Shaping a nanobody against a Sinorhizobium DUF1344 protein

The target is a DUF1344 domain-containing protein from Sinorhizobium.

Target sequence: MSTFVKSTVLAVFIGFGAGAASAATVSGTIEHVYPRHHTIMLNDHLFRMSTRAFDSARMRRGEAVRVTYHWRHGHRWATEIRSV

Starting nanobody, numbered sequentially along the chain: QVQLVESVGGLVQPGDSLRLSCAASGPSFSEYAMAWFRQVPGKEREFVSHILRSGRTYYADSVEGRFTISRDSAKRTVYLQMNTLAPEDTAAYYCAAGFWVTSDDGFHYEVDSWGQGTLVTVSS

Backbone model:
């Protein structure tokens, strides 16, 4: 029994609005972290995220992550980061 | 999948130290952030500490400065060094394998596998 239950979550966008993009997921090793912009480089691409997500993840170069993102105004916007 | 076995806990006096270990068997040890949780009977299981594959650590406020998590990938083992133990540290301690999840909504540790638990009693 655990306080944190393993969840198999099917990420289905039931969006309020026609513009909801499908989420995509990538895994990789963090190449660079840009703290002032709440952004990381992973697989030669930039991923931007909220201040709260960035601060909570406490990411560093060389750490392995799995990032779930969607496109938002020309940016890859990360909505979930899994760190191991 | 990965199986986790905690060392035997114990009965100790306030101020004592105790070191727990957690041996992992099965696949994918190196693909987890490892953690310790604890549970006082009648209460929810609470987070104690985690350690990422990189070696970075995080501690609950109640144990920071007193407890130290570490891992030895060659031995597929995670440790919890508990110093300056007090009666409020009495609990069943559980090793966990999982990962740290963050999002706009905050963060949590998602558990893939639990150990069986081991009792630590600090006399009052």
């Amino acid at each position: 029994m655990s306080t944190f239950v393993k969840s198999t979550v099917l990420a289905v966008f039931i969006g309020f609005g026609a513009g909801a993009a499908s989420a995509a997921t990538v895994s990789g090793t963090i190449e660079h972290v840009y703290p002032r912009h709440h952004t990381i480089m992973l697989n030669d691409h930039l991923f931007r995220m909220s201040t709260r997500a960035f601060d909570s993840a406490r990411m560093r170069r060389g750490e392995a992550v799995r990032v779930t993102y969607h496109w938002r105004h020309g940016h890859r916007w990360a909505t979930e980061i899994r760190s191991v | 999948q990965v199986q986790l076995v905690e060392s035997v806990g114990g009965l100790v006096q306030p101020g004592d130290s105790l070191r727990l270990s957690c041996a992992a068997s099965g696949p994918s040890f190196s693909e987890y952030a490892m953690a310790w949780f604890r549970q006082v009977p009648g209460k929810e299981r609470e987070f104690v500490s985690h350690i990422l594959r990189s070696g970075r650590t995080y501690y609950a406020d109640s144990v920071e400065g007193r407890f130290t998590i570490s891992r030895d990938s060659a031995k597929r083992t995670v440790y919890l060094q508990m110093n300056t133990l007090a009666p409020e540290d009495t609990a069943a301690y559980y090793c966990a394998a999982g990962f740290w999840v963050t999002s706009d909504d905050g963060f949590h540790y998602e558990v893939d596998s639990w150990g069986q638990g081991t009792l630590v009693t600090v006399s009052s």

Every complex here is a computer model, so the binding outcomes are predictions rather than measurements.

1. We begin with T102F and G106D in the binder's CDR3, and predicted binding is far weaker. T102 lies against target S56 and A57 and hydrogen bonds with the backbone of target I81, while G106 grazes target R52. The variant cannot be placed reliably. A bulky ring or the loss of a flexible glycine might disturb the loop, but we cannot separate the two.

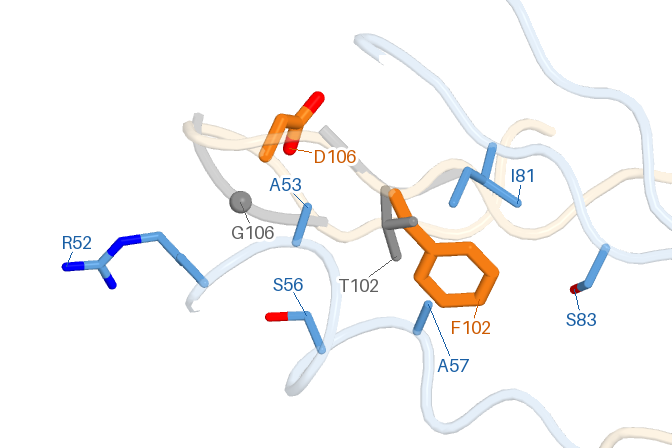
T102F and G106D near target R52, S56, A57 and I81, with old side chains in gray, new ones in orange and target residues in blue. Here and below, any dashes link polar atoms that lie close in one sampled model; the text follows the consensus of the predictions, so the two can differ.

2. This round pairs R53N in CDR2 with D112E in CDR3. Predicted affinity is about the same, and the starting design stays as the baseline. Although the pose shifts, asparagine keeps arginine's backbone-to-backbone hydrogen bond with target V84, a bond that needs no particular side chain. Neither acid at binder position 112 makes a lasting contact.

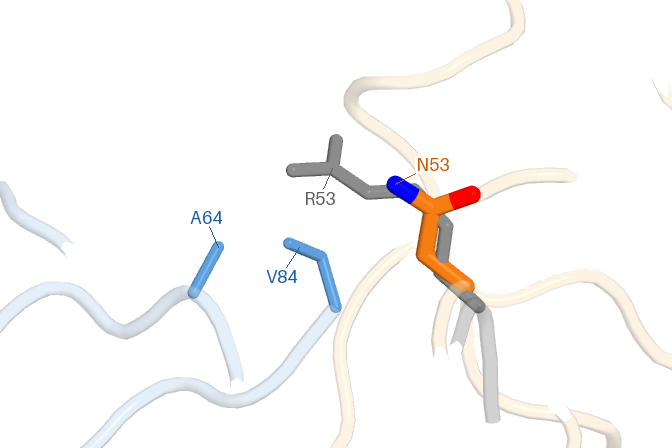
R53N with target A64 and V84.

3. With Y58R in CDR2 and F99Y in CDR3, predicted binding is stronger. Binder Y58 only brushes target R58; the new arginine lies against it, despite their like charges, and hydrogen bonds to the backbone of target S56. Binder position 99 turns from target V84 to target R82, gaining a hydrogen bond there, while binder E110 loses its salt bridge to R82. Either new hydrogen bond could be helping, and both swaps enter the baseline.

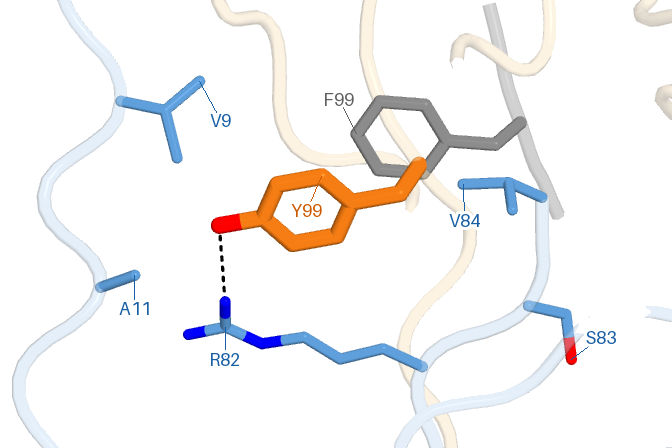
F99Y with target R82, S83 and V84.

4. Next is D104A in CDR3, and the predicted effect is neutral. The aspartate hydrogen bonds to target S50 and, through its backbone, to target R52. Alanine keeps only faint contact with that region, which suggests these bonds contribute little on balance. We keep the aspartate.

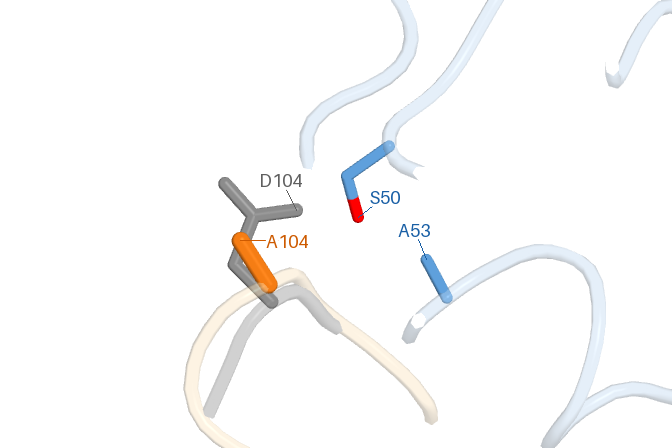
D104A beside target S50 and A53.

5. For Y32R in CDR1, predicted affinity is lower. Both side chains just skim target V84, but the pose moves. Binder Y99 loses its hydrogen bond to target R82 and leans on V84, while binder V101 reaches R82 and binder E110 regains its salt bridge there. The cost may be indirect, with the tyrosine at 32 helping to position the loops.

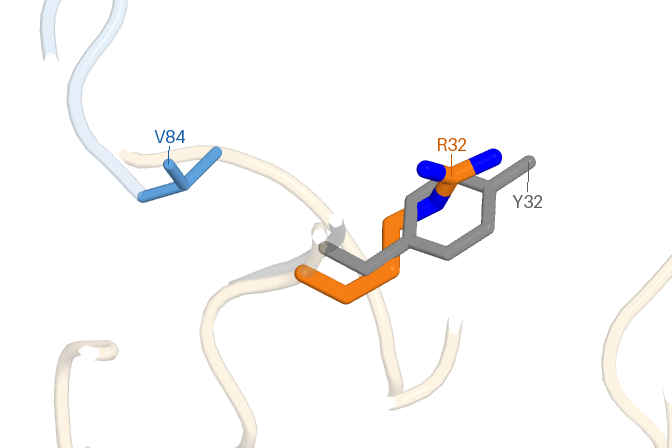
Y32R near target V84.

6. We try E31L in CDR1 with R56V in CDR2, and the predicted effect is strongly negative. Binder E31 hardly meets target V84. Binder R56, however, forms a salt bridge with target E63, hydrogen bonds to the backbone of target R58 and rests against target R60. The variant has no dependable pose. Valine lacks arginine's reach and charge, making it the likelier cause, though it is not tested alone.

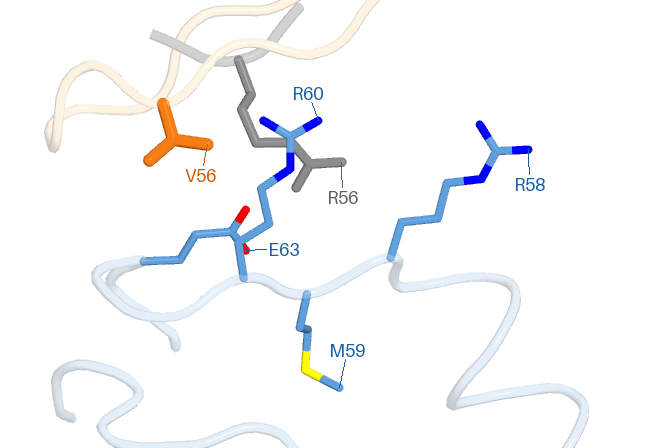
R56V with target R58, R60 and E63.

7. R53F comes by itself, and predicted binding is weaker. Phenylalanine preserves the backbone hydrogen bond with target V84 but loses arginine's packing against it. Binder Y99 also gives up its hydrogen bond to target R82 and settles against V84. A rigid ring seems a poorer fit here than the flexible arginine.

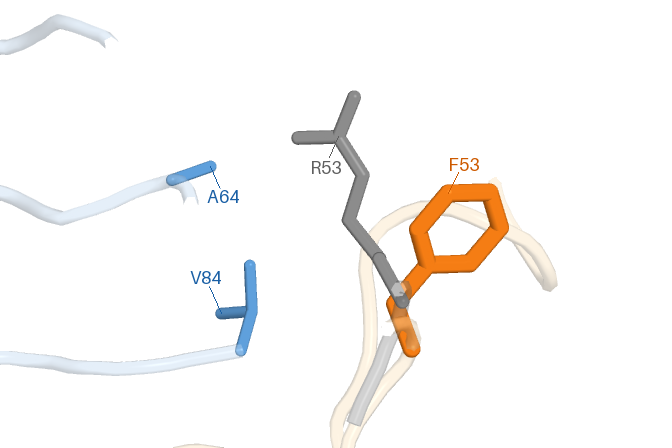
R53F with target A64 and V84.

8. Now R53N is combined with S103I in CDR3. Predicted affinity is much lower, and the model finds no trustworthy placement. In the baseline, binder R53 holds target V84, and binder S103 sits at the fringe of target A53, T79 and E80. Since R53N was tolerated in round 2, suspicion falls on the larger, branched isoleucine, although the background differs.

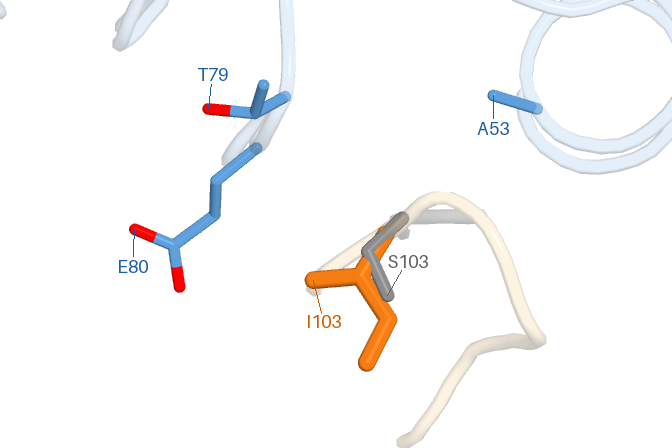
S103I near target A53, T79 and E80.

9. Two CDR3 swaps, T102P and F107L, give far weaker predicted binding. Binder T102 pairs its backbone with target I81, and binder F107 only grazes target S56; the variant has no reliable pose. Proline has no backbone amide hydrogen to donate and restricts the chain's shape, so it plausibly breaks the strand pairing. The leucine may contribute too.

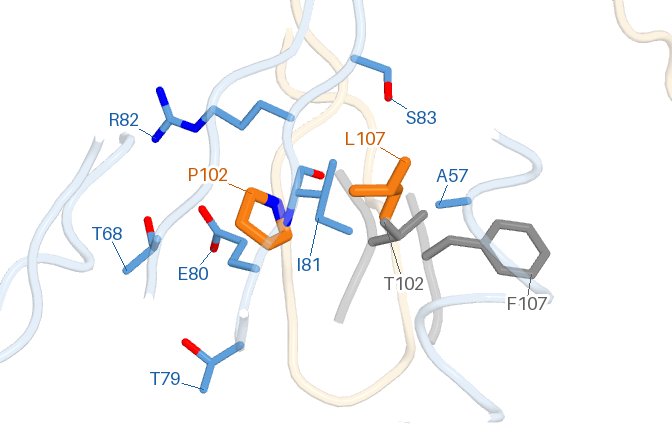
T102P and F107L, laid onto the earlier design's pose, near target A57, E80, I81 and R82.

10. We move to V111Q and D112M, late in CDR3, and the predicted effect is sharply negative. Neither original residue holds the target steadily, and the glutamine merely brushes target R82. Yet the pose shifts: binder S54 lets go of target E63, and binder Y99 trades its hydrogen bond to R82 for contact with target V84, although binder E110 recovers its salt bridge. These positions may support the loop from behind.

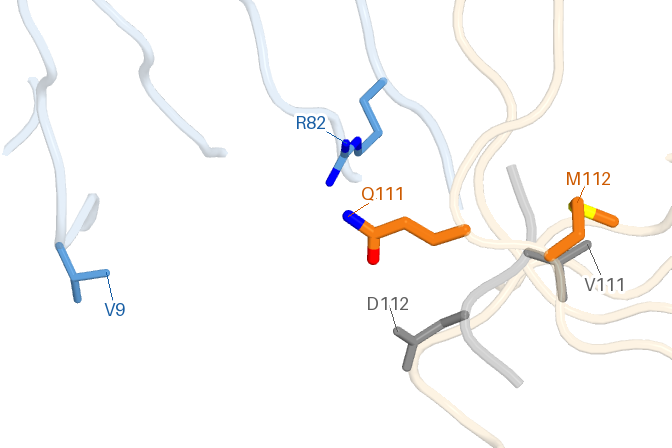
V111Q and D112M with target V9 and R82.

11. For R56D with D112Y, predicted affinity is much lower. Aspartate at binder position 56 gains a salt bridge with target R60, but it now faces the like charge of target E63 and loses the hydrogen bond to the backbone of target R58. That looks like a poor exchange, in keeping with round 6. Binder position 112 stays off the target, though an indirect effect remains possible.

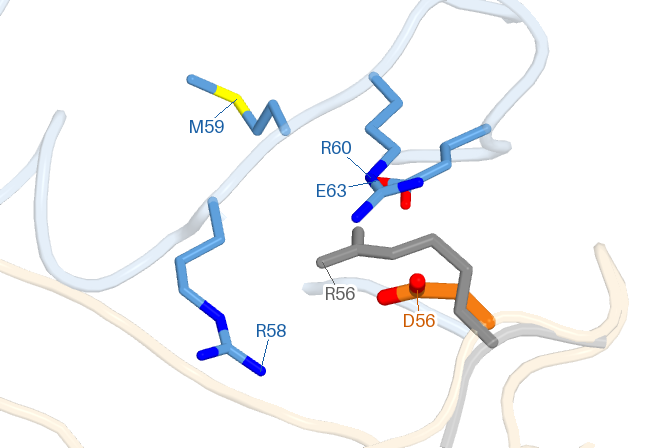
R56D with target R58, R60 and E63.

12. The single swap W100K in CDR3 makes predicted binding stronger. Tryptophan lies against target S83 and pairs with its backbone. Lysine keeps the pairing and adds a hydrogen bond to the backbone of target A57. Binder T102 gains contact with target A53, while binder S54 loses packing against target E63. A slender, positive side chain seems well suited to reaching the carbonyl at the end of the target's helix, and K100 joins the baseline.

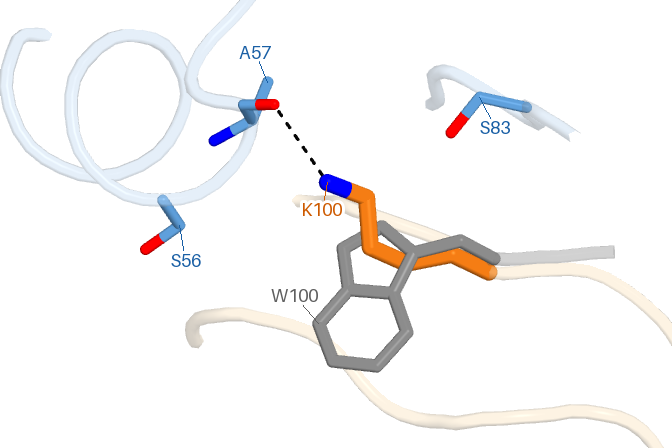
W100K with target S56, A57 and S83.

13. This round brings T102I and D104G, and the predicted effect is strongly negative. Isoleucine keeps the backbone pairing with target I81 and touches A53, A57 and I81 on the target, though no longer S56. Glycine loses the hydrogen bond to target S50. Alanine also lost that bond, without penalty, so the contacts explain little. Glycine may loosen the loop, but neither swap is isolated.

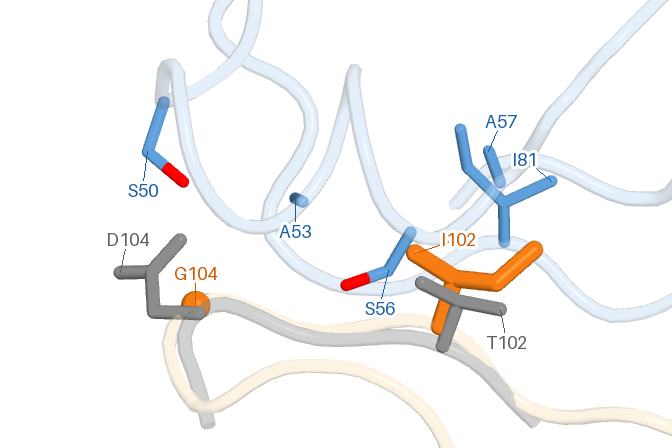
T102I and D104G with target S50, A53, S56, A57 and I81.

14. With R53T in CDR2 and Y109F in CDR3, predicted affinity is higher. Threonine retains arginine's backbone bond and packing with target V84 and adds a hydrogen bond to that residue's backbone, as a short side chain with a hydroxyl can. Binder position 109 makes no lasting contact before or after. The visible gain is at 53, though the credit belongs to the pair, and we carry both forward.

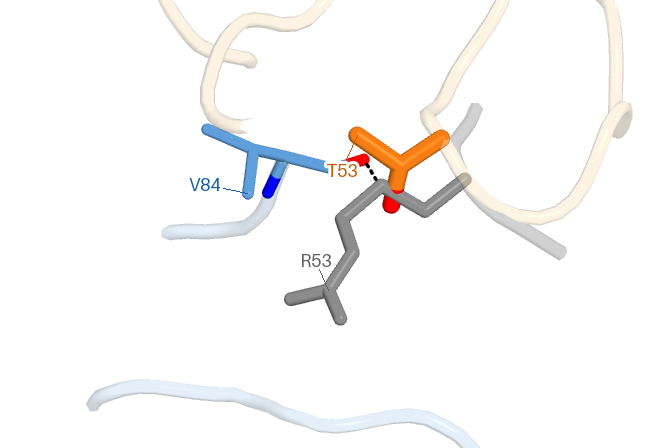
R53T beside target V84.

15. We turn to T102Y and E110D in CDR3, and predicted binding is far weaker. Tyrosine keeps threonine's contacts with target S56, A57 and I81, and aspartate keeps glutamate's salt bridge to target R82. Binder K100 shifts its packing from target A57 to S83. So small a change hardly explains the loss; the large ring or the shorter acid may strain the loop.

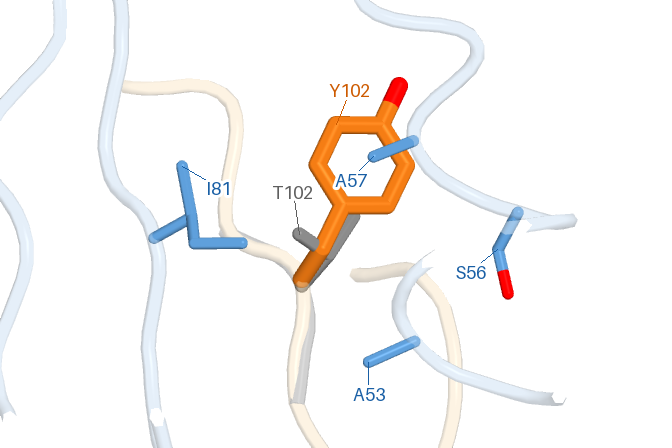
T102Y with target A53, S56, A57 and I81.

16. A33V is a small swap in CDR1, and predicted affinity is much lower. Both residues lie against target V84, and binder K100 picks up contact with target S83. No contact is lost to account for the result. Valine's two extra methyl groups probably crowd the space that receives V84.

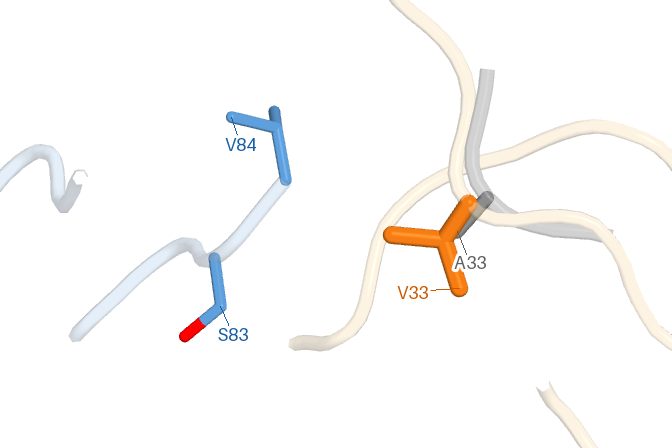
A33V with target S83 and V84.

17. For D105P in CDR3, the predicted effect is heavily negative. The backbone of binder D105 hydrogen bonds to target R52, whereas proline only rests against it. Binder D104 gains packing and a salt bridge with R52, and binder K100 touches target S83, but these do not compensate. Proline may force the loop into a less favorable shape.

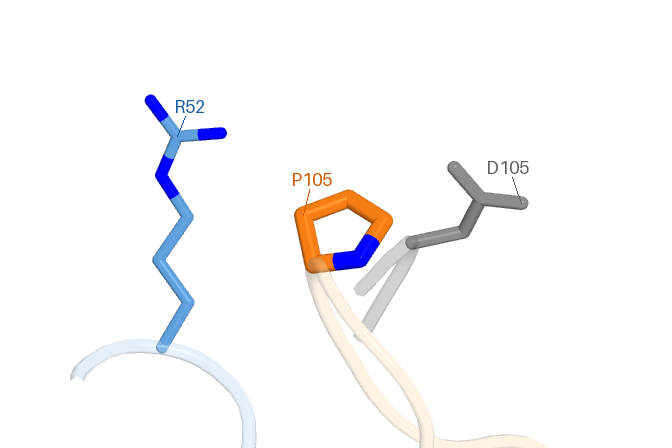
D105P beside target R52, with the old binder laid onto the new pose.

18. L52Y in CDR2 leaves predicted binding weaker. Leucine and tyrosine both contact target V84, but binder K100 loses its packing against target A57 and gains a hydrogen bond to the backbone of target S56. The larger, more polar ring may be nudging the lysine away from a better position.

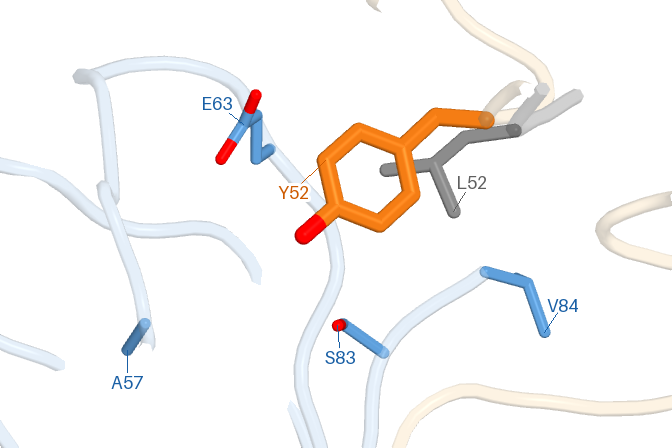
L52Y with target A57, E63, S83 and V84.

19. We combine Y99R and T102I in CDR3, and predicted affinity is higher. Arginine lies against target R82 as tyrosine does, now with like charges close together; arginines can stack, and binder E110 may offset the charge. Isoleucine keeps the backbone pairing with target I81 and the contacts with target S56 and A57, and adds target A53, a plausible hydrophobic gain. Both swaps are kept, and neither can claim the credit alone. In hindsight, round 13's loss probably reflects D104G or the different background.

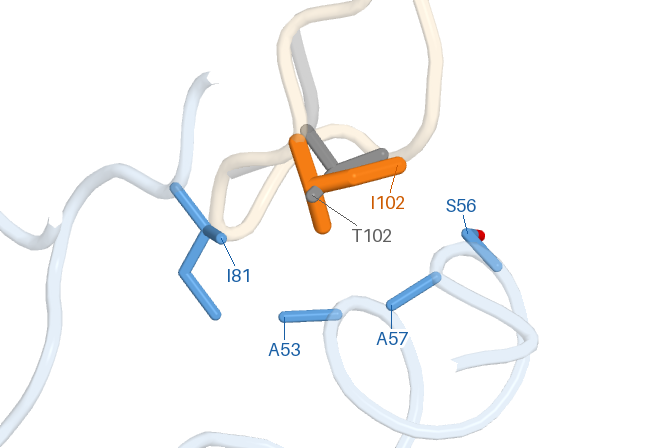
T102I with target A53, S56, A57 and I81.

This last baseline is the best design overall. It differs from the start by R53T, Y58R, F99R, W100K, T102I and Y109F, its modelled interface is confident, and its predicted binding is far stronger.

Final nanobody: QVQLVESVGGLVQPGDSLRLSCAASGPSFSEYAMAWFRQVPGKEREFVSHILTSGRTRYADSVEGRFTISRDSAKRTVYLQMNTLAPEDTAAYYCAAGRKVISDDGFHFEVDSWGQGTLVTVSS

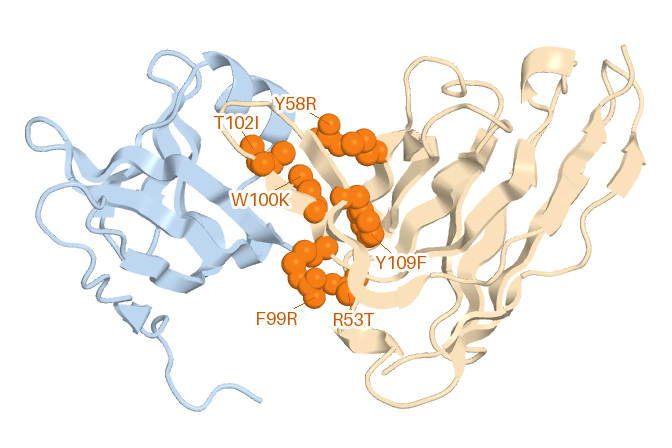
The whole final complex, with the target in pale blue, the binder in pale orange and the side chains that differ from the start as orange spheres.

So what does this target want? The predictions favor a CDR3 that runs along the target's last strand, with binder positions 100 and 102 pairing backbones with target S83 and I81, and binder V101 lying against target E80 and R82. They favor lysine over tryptophan at 100, reaching target A57. At 102 they accept threonine or, alongside R99, isoleucine against the target's helix. Every variant with an aromatic ring or proline there is predicted to bind far more weakly, though each carries a second swap.

Around target V84, the predictions favor compact binder side chains: alanine at 33, leucine at 52 and, introduced with F109, threonine at 53. Valine at 33 and aromatic rings at 52 or 53 are disfavored. Binder R56 is worth keeping for its salt bridge to target E63, and the final design also has binder R58 bonded to the backbone of target S56 and binder E110 bridged to target R82. A nearby like charge need not rule an arginine out.

Finally, the predictions favor preserving what may shape the loops. Binder position 104 tolerates alanine, but glycine there, isoleucine at 103, proline at 105, arginine at 32 and non-conservative swaps at 111 and 112 all accompany lower predicted affinity, even where the original residue scarcely meets the target.